Researcher: The target is a nucleotidyl transferase from Synergistales: MGDELAVILAGGLGTRLRRVVSDCPKSLAPIDGKPFLHWLFLFLRQKGIGQCVLLLGYKSEQIIEYCQNGEKWGLSIEYSLEPKPLDKGGALRYALPLIQKERFLFLNGDTLLDVNIEQMFYQSRKLDSDVLIALRKWPSIERTDPVEVDKQNRVLRFGNPSIKAGCDGHWLVNGGMYIVKRSILEPLPEGRLSWEKNVLPSLLNDGKDVYAFEAKGYFIDIGVPEDYEKSQMEIPQFINSLSS

The starting nanobody is: EVQLQASGGGLVQAGGSLRLSCAASGRTSNILTMAWFRQAPGKEREFVTAIFTIIGRTSYTDSVKGRFTISRDNAKNTVYLEMNSLKPEDTAVYYCATRPHYSSNLEALSSLFDYWGQGTQVTVSS

In silico complex, binder last:
């Protein structure tokens, strides 16, 4: 139980959220009196994650002091502290020495997406995918990365605003969770590198195996003030529902 | 860039004690782990102990458990190695090293440490 690895981007700036919650990293923003990471760790543990690597930059000491070694959640937590801002792809590449699994879950530390993580790992292994992207349906492309897939769920285009909605008026958009094959990280250059703008498009251009997996459950991004307000009730209710 | 200055080595009789120190200077804000390694003549460099600097968690190789203690003075950016009940087998050059990562599973891998001190000789006579 709990032998899968999650790599979590936890060093993001809380720029939009600073007007409501000051002086703490976004990942530690209070949700019903507990840091967001508390709820995320409960979710991940329920989904078969036993090991985490946190990618840190901004206010890393507060995150480390709260999360420690992860034992209060039944997790093993390791840390990678970027020496300078490397962006999401660069931070992941920099943490490569800590990633000892052939495949791992990659996600942001400020969102929660109800998706069958066990099935995502299974599908990624079955397809031998280089990246498997969780997608969700959404009625707008504003502030999202729309994604076009074929009938076999292979990703054809990523983040292109010309991608059209389906007949139901919805797009498939990036859900911000990925199963990643470790081997794609080795050839990546060191330094600043965007995951969404550099790595994913490069994989597509090189003909690598990028597939999609649709998430149909709860989603929330606490970096959005309206979502942060809703999260105070919604996140505890969602997490409690997982134990039924 | 981080510079490490190790000191405190010397000659001691078996059963004796020594205290090593490793002072860090430069860009010390990037340090998550400080460690001691040692290298005896004709042998490969081996892990001795490490400290996760922010929360003070420590680890030790089996042969030094109960005899060696690592600690940190955060105000001085310095770690110490208290070595008690010394044995001739502890004779080595002791190196301090730092890395910007923390992993309880990978602490012993010298290739993962970015910065190294020059080392200090410890000699334990029988």

Modeller: Every structure and change in binding here is predicted, not measured.

Researcher: I can only afford mutants that improve binding. Numbering sequentially along each chain, does P100N+H101F+Y102V qualify?

Modeller: It qualifies; predicted binding goes up, making this the reference we build on. In CDR3, Asn100 and Val102 retain backbone hydrogen bonds with target Leu81 and Tyr79, and Asn100 adds another to Leu81's backbone. Phe101 gives up histidine's hydrogen bond to target Ser80 but reaches Pro97 alongside Tyr94 and Leu98, a plausible nonpolar seat for its ring. Binder Leu32 and Phe52 lose some packing. No single mutation can take the credit.

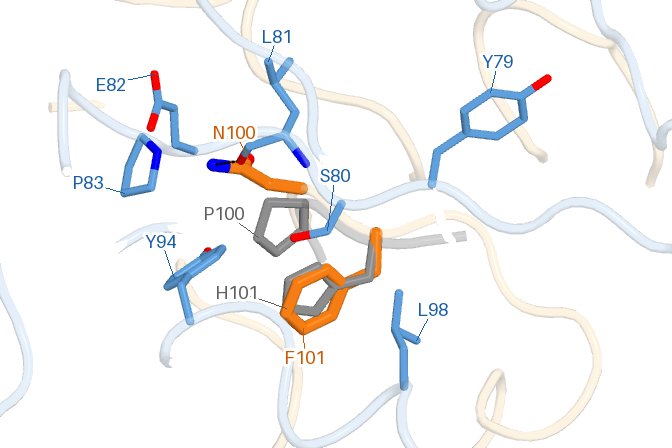
H101F and P100N near target Leu81, Tyr94 and Leu98, with old side chains gray, new ones orange and target residues blue. In every panel, a dashed line is a polar contact in that particular model; the text goes by what most predictions agree on, which may be fewer bonds.

Researcher: Say we add D114F. Gain, loss or no real change?

Modeller: A predicted gain, and it joins the reference. Both side chains at this CDR3 position merely graze target Tyr94, so the contacts don't explain it.

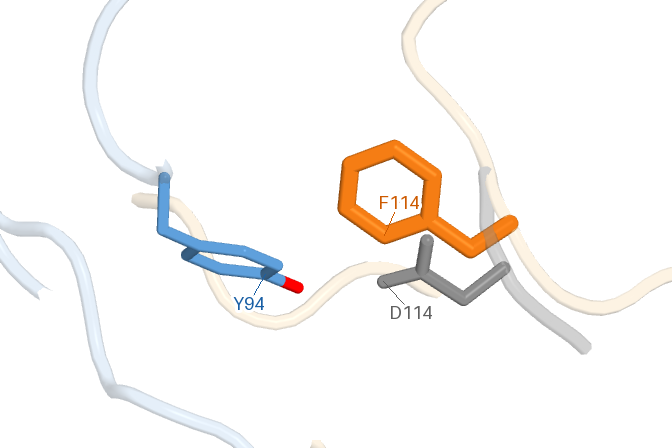
D114F beside target Tyr94.

Researcher: Does R27Y+L32M weaken the binder's hold?

Modeller: Yes, the predicted hold drops sharply, with no reliable pose. In the reference's CDR1, Arg27 skims target Pro83, while Leu32 rests against Ile64 and Leu81. Flexible methionine may fit there less well, but either mutation could be responsible.

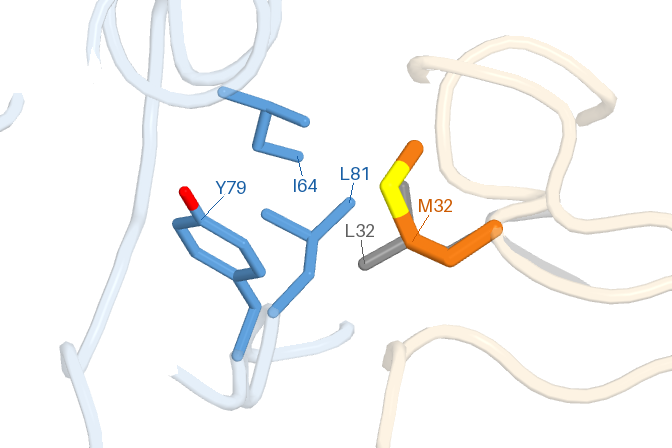
L32M overlaid on the reference pose, near target Ile64, Tyr79 and Leu81.

Researcher: Does S29G+I55A+L106G earn a place in my budget?

Modeller: It doesn't; modelled binding falls steeply, and the pose is uncertain. Binder Ser29 hardly meets the target, but Ile55 in CDR2 contacts target Ile64 and Gln68, and Leu106 in CDR3 contacts target Leu98. Shrinking these together may remove too much nonpolar surface, and glycines may loosen the loops.

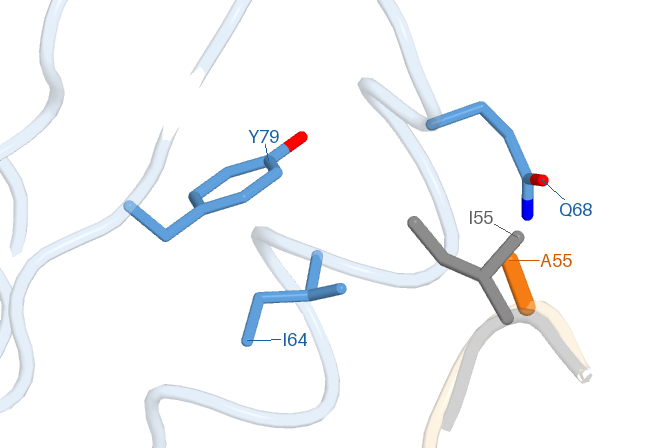
I55A overlaid on the reference pose, near target Ile64 and Gln68.

Researcher: Suppose we introduce S29T+L32F. Which way does binding move?

Modeller: A large predicted loss, without a dependable pose. Binder Ser29 is peripheral, so I suspect phenylalanine is too bulky for Leu32's place against target Ile64 and Leu81.

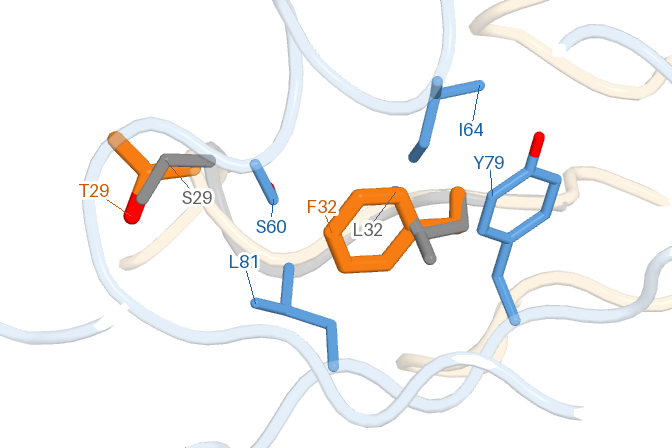
L32F and S29T overlaid on the reference pose, near target Ile64 and Leu81.

Researcher: Does S29R+V102I loosen the hold?

Modeller: No, the predicted hold becomes firmer, and both mutations enter the reference. Ile102 keeps valine's backbone bond and packing with target Tyr79, and its extra carbon extends the contact to Ile64. That may be the benefit, since Arg29, like serine, only brushes target Leu81, but neither mutation is tested alone.

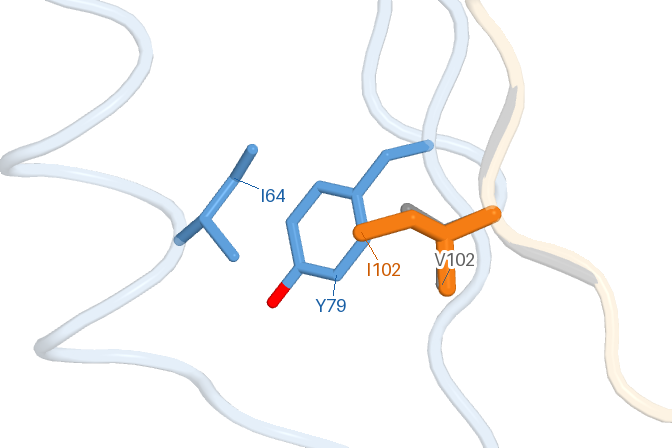
V102I beside target Ile64 and Tyr79.

Researcher: Is S103D worth paying for?

Modeller: No; computed binding goes far down. Ser103 in CDR3 hydrogen-bonds to target Glu78. Aspartate loses that bond, and binder Leu106 comes off target Leu98. Repulsion between the two carboxylates is a likely cause.

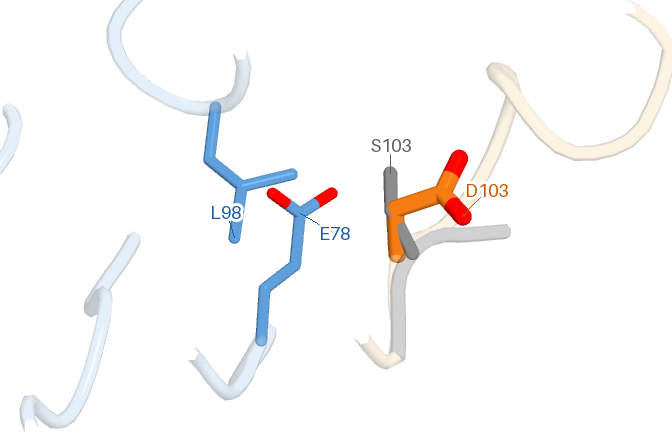
S103D near target Glu78 and Leu98.

Researcher: Say we engineer in R27H+L32M+F101Y. Gain, loss or neither?

Modeller: A heavy predicted loss, with no trustworthy pose. Binder Arg27 now hydrogen-bonds to target Pro83's backbone in the reference, while the binder's Leu32 and Phe101 supply hydrophobic packing. All three change together, though L32M is shared with an earlier mutant lacking a clear pose.

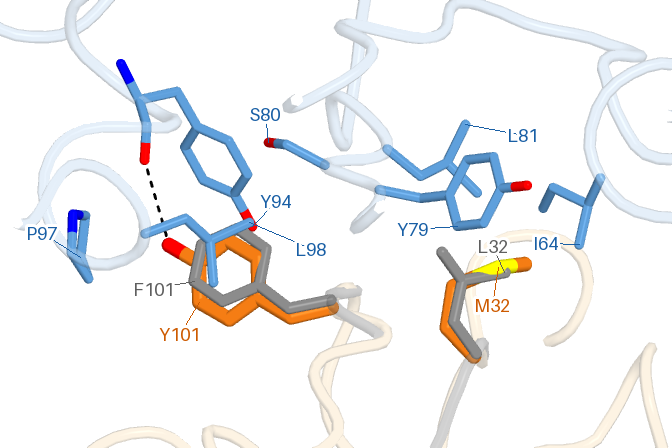
F101Y and L32M with target Ile64, Leu81, Tyr94 and Leu98.

Researcher: Does F101I+L112F reduce the grip?

Modeller: Yes, the modelled grip is much reduced. Where Phe101 spans target Ser80, Tyr94, Pro97 and Leu98, isoleucine retains only Leu98. Phe112 in CDR3 meets target Pro97 as leucine does. Binder Leu106 gains contact with that proline, while binder Arg27 loses its hydrogen bond. Losing the broad ring at 101 seems the likeliest cause.

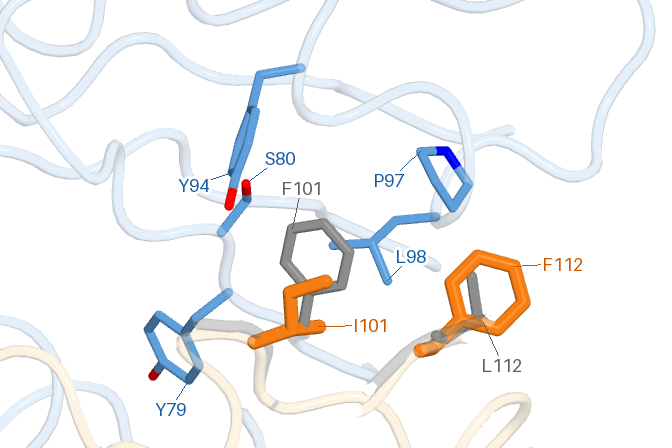
F101I and L112F near target Tyr94, Pro97 and Leu98.

Researcher: Does N100W qualify for my budget?

Modeller: It doesn't; predicted binding plunges, leaving no credible pose. In the reference, Asn100 hydrogen-bonds to target Leu81's backbone and to Tyr94. Tryptophan probably crowds this spot and cannot reproduce the small amide's bonds.

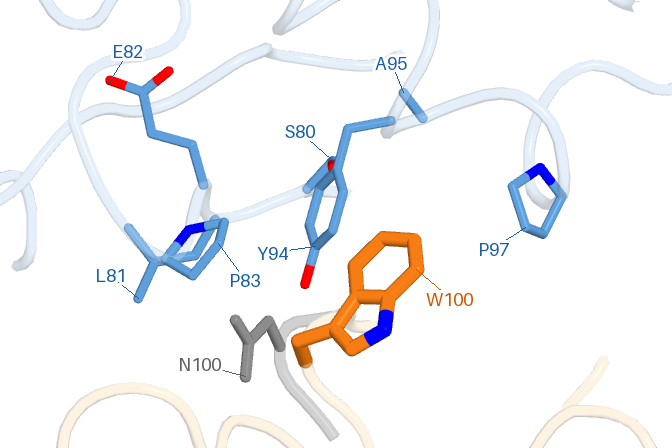
N100W near target Leu81, Pro83 and Tyr94.

Researcher: With R29V+I55V+L106R, does binding rise, fall or stay level?

Modeller: It is predicted to fall a long way. Arg106 gains a salt bridge with target Glu78 and hydrogen bonds to the backbones of Pro97 and Leu98. However, Val55 loses isoleucine's packing against target Ile64 and Gln68, and binder Arg27 loses its bond; position 29 stays marginal. New polar contacts may not repay lost packing and the cost of shedding water.

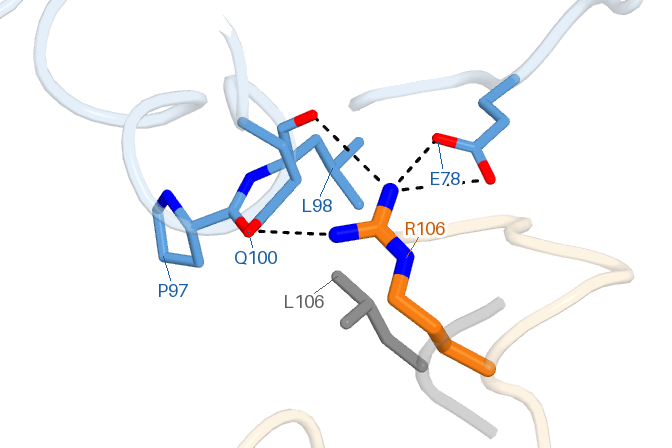
L106R with target Glu78, Pro97, Leu98 and Gln100.

Researcher: Does N30F+N100Y+S104R weaken the hold?

Modeller: Yes, greatly, in the prediction. Phe30 in CDR1 packs against target Leu81 and Pro83, which asparagine only skims, and Arg104 in CDR3, like serine, scarcely reaches target Glu78. Tyr100 keeps the backbone pairing but loses asparagine's other hydrogen bonds, and binder Ile55 leaves target Ile64. Given N100W, I suspect the large ring at 100.

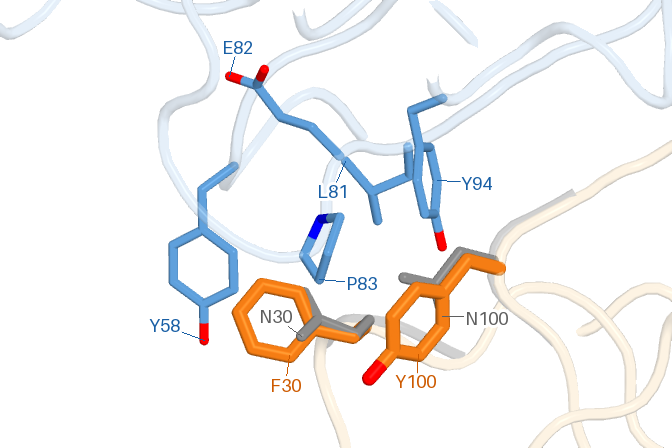
N100Y and N30F near target Leu81, Pro83 and Tyr94.

Researcher: Should I spend on N30F+I55V+F101Y?

Modeller: No; expected binding goes down. Phe30 again meets target Leu81 and Pro83, and Tyr101 preserves the ring's contacts while adding a hydrogen bond to target Tyr94's backbone. Val55 keeps target Gln68 but loses Ile64. That loss may outweigh the additions, though the effects cannot be separated.

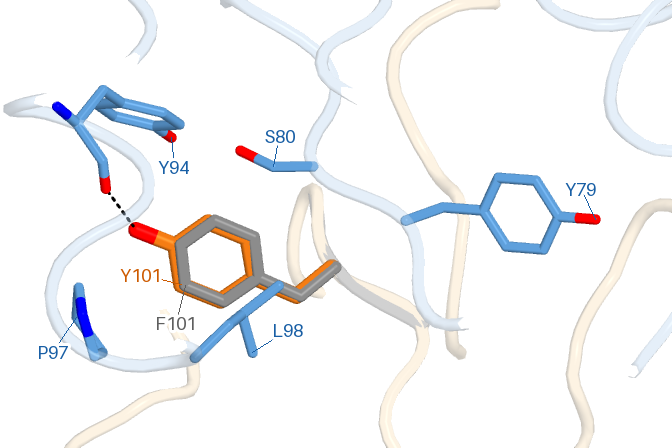
F101Y near target Tyr94, Pro97 and Leu98.

Researcher: Say we make L32W. Gain, loss or no real change?

Modeller: A large computed loss, with no settled pose. Tryptophan probably overfills leucine's space against target Ile64 and Leu81. Mutants carrying methionine or phenylalanine here fare similarly, suggesting that shape matters beyond hydrophobicity.

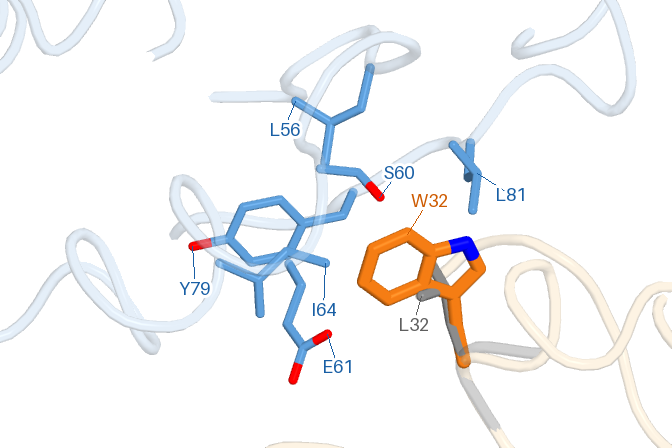
L32W overlaid on the reference pose, near target Ile64, Tyr79 and Leu81.

Researcher: Does L106T reduce the hold?

Modeller: No, the predicted hold strengthens, and the mutation is kept. Threonine gives up leucine's packing against target Leu98, and binder Arg27 loses its bond, but the backbones of binder Ser104 and Asn105 now hydrogen-bond to target Glu78. The smaller residue may let CDR3 settle around that carboxylate.

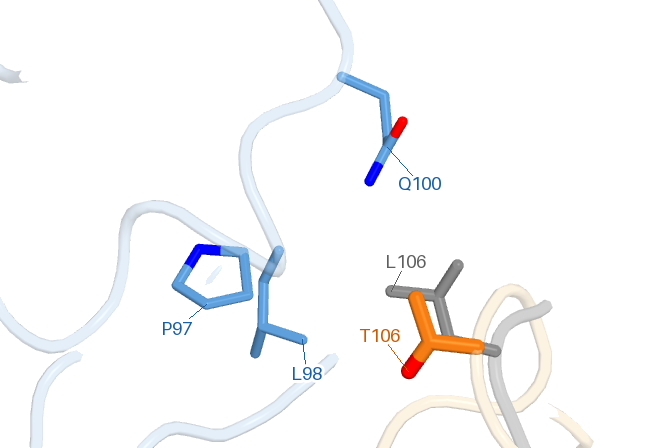
L106T near target Pro97, Leu98 and Gln100.

Researcher: Which design is best overall?

Modeller: The one carrying S29R+P100N+H101F+Y102I+L106T+D114F, with a confidently modelled interface and far better predicted binding than the start: EVQLQASGGGLVQAGGSLRLSCAASGRTRNILTMAWFRQAPGKEREFVTAIFTIIGRTSYTDSVKGRFTISRDNAKNTVYLEMNSLKPEDTAVYYCATRNFISSNTEALSSLFFYWGQGTQVTVSS

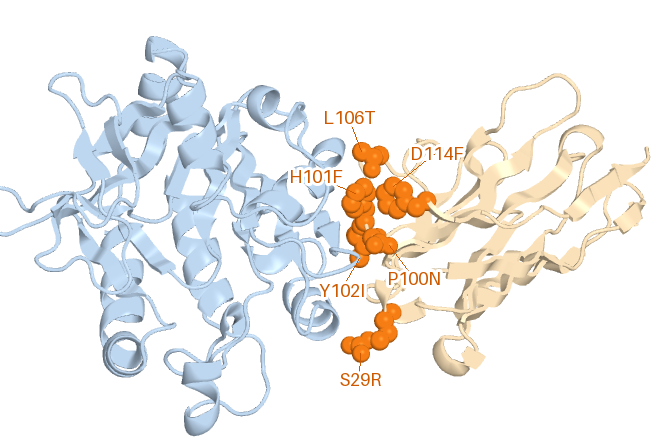
The final complex, with the target pale blue, the binder pale orange and side chains that differ from the start as orange spheres.

Researcher: What does this target want from a binder?

Modeller: The predictions favor a CDR3 that pairs its backbone with the target strand at Tyr79 and Leu81. On the binder, that goes with a small amide at 100, an aromatic ring at 101, isoleucine at 102, serine at 103 and threonine at 106, with the loop hydrogen-bonding to target Glu78. Binder Leu32, Ile54 and Ile55 supply branched hydrophobic contacts around target Ile64, and binder Phe114 helps for unclear reasons.

They disfavor large rings at binder positions 32 and 100, negative charge at 103 and, less certainly, shorter side chains at 55. Extra contacts alone do not ensure better predicted binding.